# Fitting a minibinder to a bird IRF domain

A cysteine sits on a helix lined with arginines, offering a small nonpolar foothold on a strongly positive surface. It belongs to an IRF tryptophan pentad repeat domain-containing protein from birds, the target for a 70-residue helical minibinder.

Target sequence: MAQGGPRRLRPWLLAQLHSGRFPGLQWDDAAQTALRIPWAHGGRSGARESAGAALCKAWAEYKGRLRPGDPPDPAGWKTRLRCALARSPEFRELRARNRLDGPSPYRVYRLLPGEESPCQST

Starting binder: QVFGLNEYQLERILMRLYENEDALDQFLRDYPYWIRRVREDPGDEEARRYKERYEYIIAELPKFLDRVSQ

The two are predicted to dock like this:
């Protein structure tokens, strides 16, 4: 039966970008060819959740991997999003543009054309 | 071998976690179990070895992702 609807990373991430709910999730360039994705470090003991951690949590929630009663797992949420980006044919990391050592760390991903070609199934 | 895994075994595990979201989900849910076992009984050597193996795999996964995305 239907898989509960495909939960595709690209349309979801663009919706989050357009929502404005995640500070730092923004276009890297005026031509809108690449995204800055706020990136959580191992968090400090501060009471506030970073934008990167919040985004990773939201992705886990969207994919049904955040169940009622589950303990917080920020490292796992981050790992899930990083794997999803790495697997996706619609994203390619531009590592030279990453900024991981500042107060608002982020990774940069270029958007690639949507891919649904069956000819690549070998 | 590192924590009971040779390079080939490690790469196969990392490839599976990368390719299979359900496998990744199960792996991430299993890790807290071993943390708890070690916390509750620090003398449980089996639990400690599994916890260390999980930590090793978790540390290697980002490096693997960098390699496959080049």
């Amino acid at each position: 039966m239907a898989q509960g609807g495909p939960r595709r990373l690209r349309p979801w991430l663009l919706a989050q970008l357009h929502s404005g709910r995640f500070p730092g999730l923004q276009w890297d360039d005026a031509a809108q060819t690449a995204l800055r994705i706020p990136w959580a470090h191992g968090g400090r003991s501060g009471a506030r959740e970073s934008a990167g951690a919040a985004l990773c949590k939201a992705w886990a929630e969207y994919k049904g991997r955040l169940r009622p009663g589950d303990p917080p797992d920020p490292a796992g949420w981050k790992t899930r999003l990083r794997c999803a980006l790495a697997r996706s044919p619609e994203f390619r990391e531009l590592r030279a543009r990453n900024r991981l050592d500042g107060p608002s760390p982020y990774r940069v991903y270029r958007l690639l054309p949507g891919e649904e070609s069956p000819c690549q199934s070998t | 071998q590192v924590f009971g895994l040779n390079e080939y075994q490690l790469e196969r595990i990392l490839m599976r976690l990368y390719e299979n979201e359900d496998a990744l989900d199960q792996f991430l849910r299993d890790y807290p179990y071993w943390i708890r076992r070690v916390r509750e009984d620090p003398g449980d050597e089996e639990a400690r070895r599994y916890k260390e193996r999980y930590e090793y795999i978790i540390a290697e996964l980002p490096k693997f992702l960098d390699r496959v995305s080049q």

All the structures and effects described here are model predictions, and none has been checked by experiment.

At the start, the binder's L24 and L65 rest against that cysteine, the target's C83, while its Y18 and L28 lie on the same helix. Around them, the binder's E21, D22, D25 and D66 form salt bridges with positive target side chains. Each mutant is compared with the baseline, meaning the best design so far.

1. What happens with R29N and R67F in the binder? The pair is predicted to weaken binding. R29, on the second helix, forms a salt bridge with the target's D70 and a hydrogen bond to the backbone of its R65, despite lying near two arginines. The binder's own R67 has no steady contact. The mutant cannot be placed reliably. Asparagine's shorter reach and lack of charge may matter, but the replacements cannot be separated.

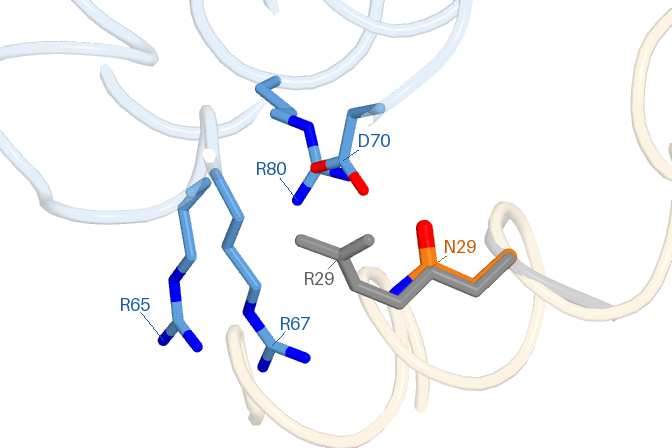
R29N overlaid on the earlier pose near target R65, R67, D70 and R80, with the old side chain gray, the new one orange and target residues blue. Each close-up shows one of several predicted models, with close polar atoms joined by dashes; the text goes by what most predictions agree on, which may be fewer bonds.

2. How do E19K and D25A fare? Computed binding goes down sharply, and no dependable pose emerges. The binder's E19 only grazes the target's R87, but D25 bridges both R65 and R80. Alanine cannot pair with either, and lysine adds positive charge near an already positive surface, so both replacements could contribute.

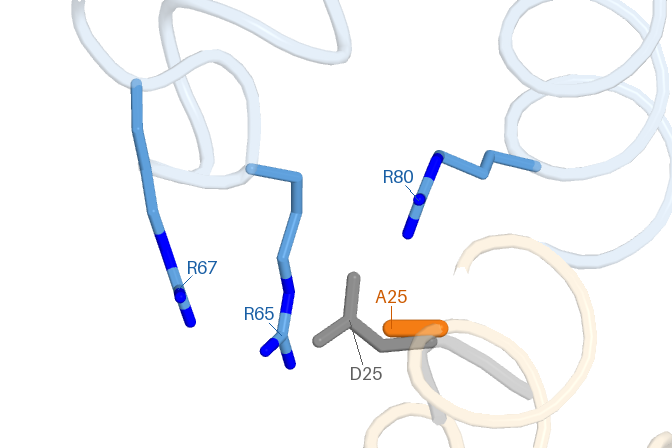
D25A overlaid on the earlier pose beside target R65, R67 and R80.

3. What about Y18D with L24M? The result is a large predicted loss. In the baseline, Y18 on the first helix lies against the target's A86 and R87, and L24 against R80 and C83. Aspartate gives up the broad ring and methionine is more flexible than leucine, which could loosen this patch. The mutant's position is too uncertain to tell.

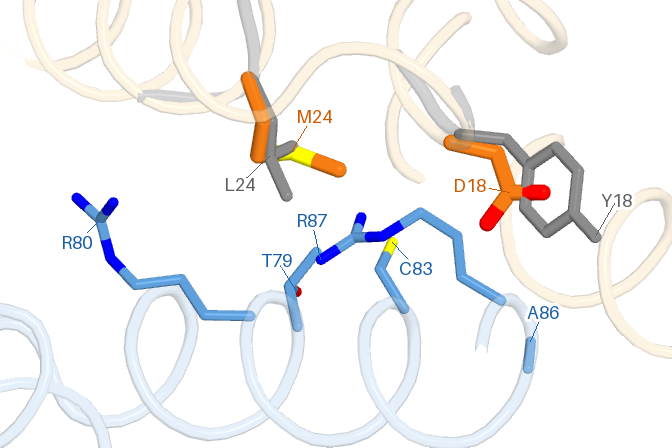
Y18D and L24M overlaid on the earlier pose near target R80, C83, A86 and R87.

4. What does E21Y do on its own? Predicted affinity is much lower, and the model finds no convincing arrangement for the complex. The binder's E21, early in the second helix, forms a salt bridge with the target's K63. Tyrosine is bulkier and neutral, so this single replacement suggests that the position needs its negative charge.

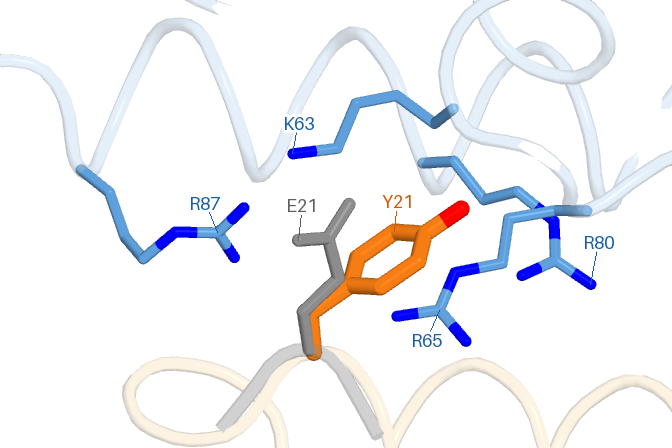
E21Y overlaid on the earlier pose among target K63, R65, R80 and R87.

5. What comes of E7D and M15R? The mutant is more likely to bind, by the model, and becomes the baseline. Neither first-helix position touches the target steadily, before or after. Elsewhere, the binder loses hydrogen bonds from R29 to the target's R65 and from S69 to R95, along with L65's contact with A86. The contacts do not explain this gain.

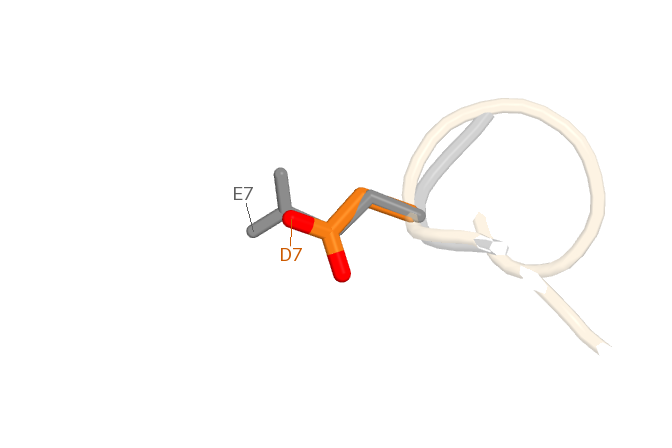
E7D, with the old binder overlaid on the new pose and no target residue close enough to draw.

6. How does Q26E compare? Computed binding is about the same. Neither side chain at this second-helix position holds a contact with the target. The binder's Y54, I58 and D66 pick up contacts with the target's D73, T79 and R107, respectively, but these bring no clear benefit, and the baseline stays.

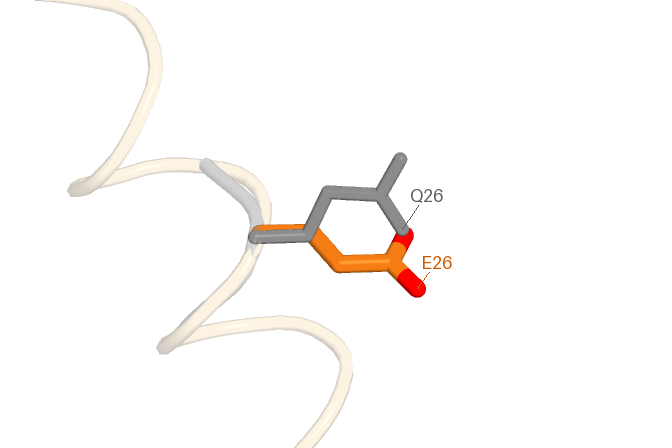
Q26E, with no target residue close enough to draw.

7. And I13L, in the first helix? It is predicted to strengthen binding and is carried forward. Neither residue contacts the target steadily, but the binder's R29 gains a backbone hydrogen bond with the target's R67, and its R36 forms a salt bridge with D70. Leucine suits helices better than isoleucine does, so it may subtly change how the binder meets that loop.

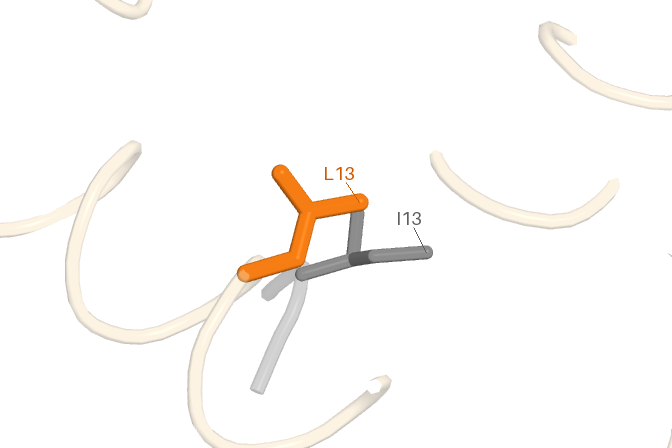
I13L, with no target residue near enough to show.

8. What follows from E21M with R36E? The mutant is far less likely to bind, by the model, and has no trustworthy pose. By now the binder's E21 bridges both K63 and R87 of the target, while R36 pairs with D70. Methionine removes one charge and glutamate reverses the other. The loss fits the E21Y result, though either replacement could be responsible.

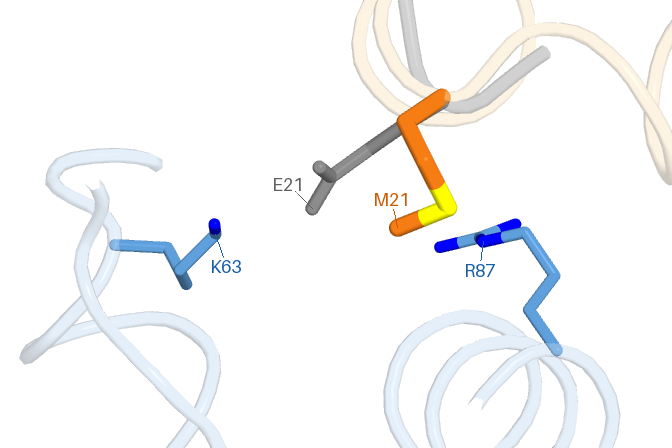
E21M overlaid on the earlier pose beside target K63 and R87.

9. What if R29N is paired with A59R? Predicted affinity is lower. The binder's N29 makes a hydrogen bond to the target's R80, but the backbone hydrogen bond with R67 is gone. Position 59, on the third helix, has no steady contact either way. Both mutants containing R29N lose ground, which hints that arginine is preferred without isolating its effect.

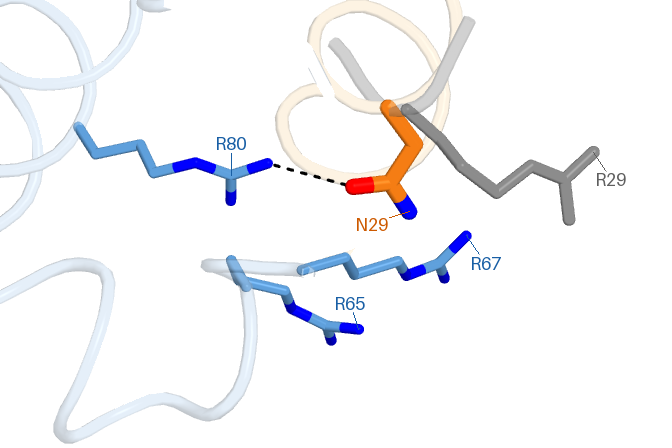
R29N near target R65, R67 and R80.

10. Where does L28E lead? Computed binding goes down. The binder's L28 lies against the target's G76 and R80, whereas E28 forms salt bridges with R82 and R107, close to the like-charged E93, in a shifted pose. The binder also loses L24's packing on C83, E21's packing on R87 and R29's hydrogen bond with R67. The new bridges apparently cannot repay the loss of a snug nonpolar fit.

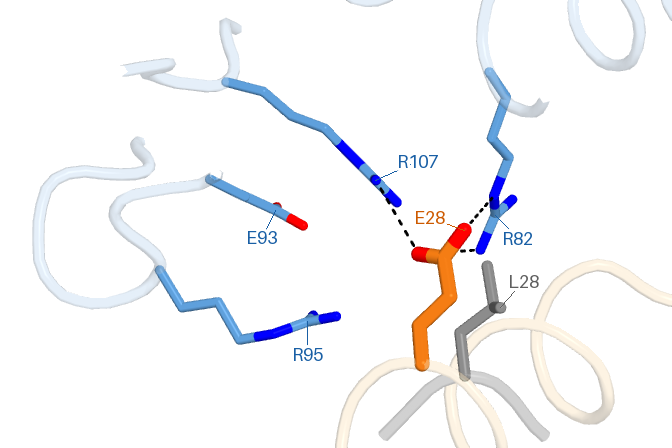
L28E near target R82, E93, R95 and R107, with the old binder overlaid on the new pose.

11. What does Q26E do alongside E45R? This pair gives a predicted gain, and both join the baseline. Neither position contacts the target steadily, but the binder's I35 now rests on the target's D73, and L65 returns to A86. Q26E alone made no difference on an earlier baseline, so E45R or the combination may be responsible, presumably indirectly.

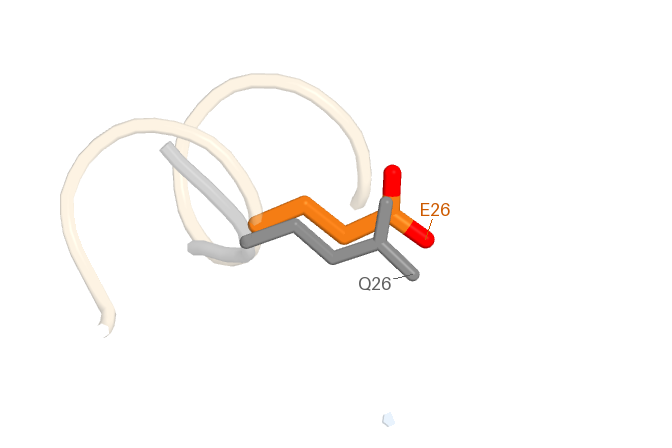
Q26E, with no target residue within drawing distance.

12. How does the binder take L28F and R29E? They are predicted to weaken binding greatly, leaving the pose unresolved. In the baseline, L28 fits against the target's T79 and R80, and R29 keeps its backbone hydrogen bond with R67. Phenylalanine may crowd the helix, while glutamate puts a negative charge near the target's D70. Their separate effects are unknown.

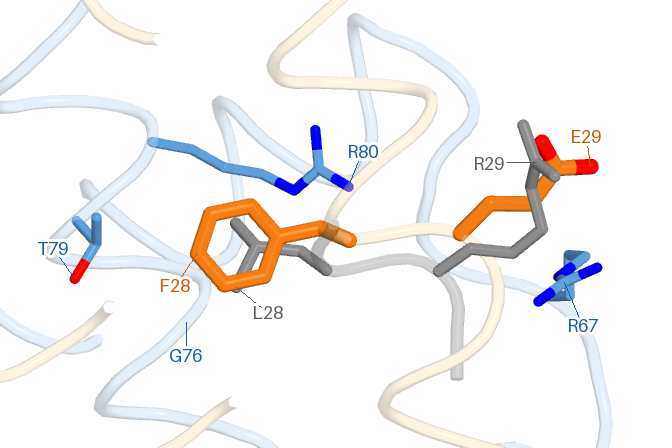
L28F and R29E near target R67, G76, T79 and R80.

13. What is the effect of I35F and D66Y? Predicted affinity is far lower. The binder's I35 lies against the target's P71 and D73, but F35 holds no steady contact. On the third helix, Y66 still leans on the target's R95 but loses aspartate's salt bridges to R82 and R95. New packing by the binder's I58 and P62 apparently does not compensate, and R29 and R36 lose their loop contacts too.

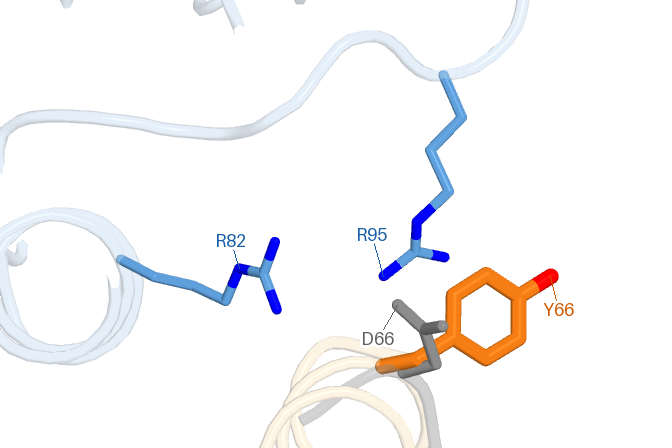
D66Y beside target R82 and R95.

14. What about tryptophans there, I35W and D66W? This too is a large predicted loss, now without a reliable pose. Tryptophan may be too bulky for I35's place against the target loop, and it cannot reproduce D66's salt bridges. Both aromatic pairs fare poorly, though neither shows which position matters more.

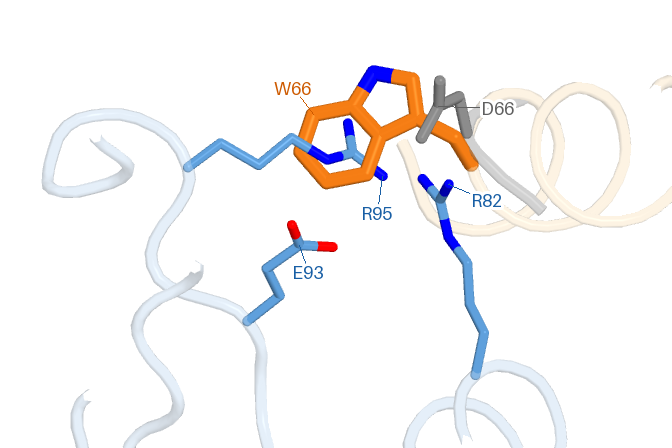
D66W overlaid on the earlier pose near target R82, E93 and R95.

15. What does R36E do alone? The mutant is less likely to bind, by the model. In this baseline, the binder's R36 lies along the target's P71, which the shorter glutamate only brushes. Repulsion from the nearby D70 may add to the cost. The drop is smaller than with E21M included, suggesting that E21M contributed there, although the baselines differ.

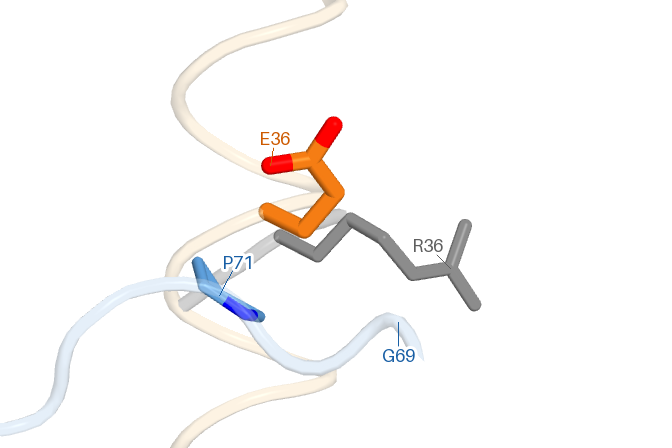
R36E beside target G69 and P71.

16. How does P62K turn out? Computed binding goes up, and the replacement is kept. The binder's P62 just skims the target's R82, while K62 sits near the like-charged K78, hardly an obvious advantage. Proline disrupts helices, so removing it may let the third helix settle. The binder's E21 regains its salt bridge to R87 and L65 gains a backbone hydrogen bond with R95, though Y18's packing on R87 and L65's on A86 are lost.

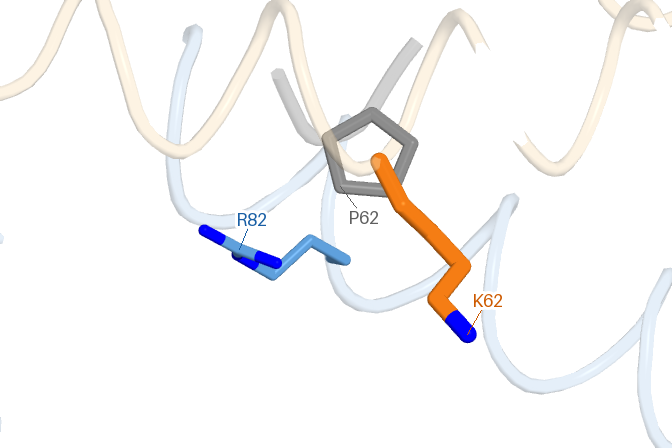
P62K beside target R82.

The best design overall carries E7D, I13L, M15R, Q26E, E45R and P62K. Its predicted binding is far stronger than the starting binder's, and its modelled interface is confident.

Final binder: QVFGLNDYQLERLLRRLYENEDALDEFLRDYPYWIRRVREDPGDREARRYKERYEYIIAELKKFLDRVSQ

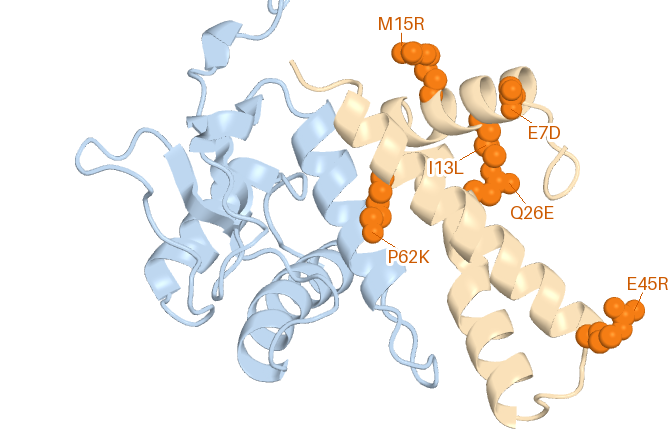
The whole final complex, with the target pale blue, the binder pale orange and side chains that differ from the start as orange spheres.

What does this target want? The predictions favor a nonpolar center, with the binder's L24, L61 and L65 around the target's C83, L28 against G76 and R80, and Y18 on A86. They favor acidic side chains around that center: E21 for the target's K63 and R87, D25 for R65 and R80, and D66 for R82. The target loop containing D70 and P71 calls for different chemistry, with long, positive R29 and R36 alongside compact P32 and I35. The evidence is most direct for positions 21, 28 and 36, each replaced alone.

The predictions argue against removing those acids, putting a charge at 28, making 36 negative, or introducing aromatic rings at 35 and 66 together. Every predicted gain comes from positions with little or no direct contact, so the favored approach is to preserve the contacting side chains and adjust the helices that support them.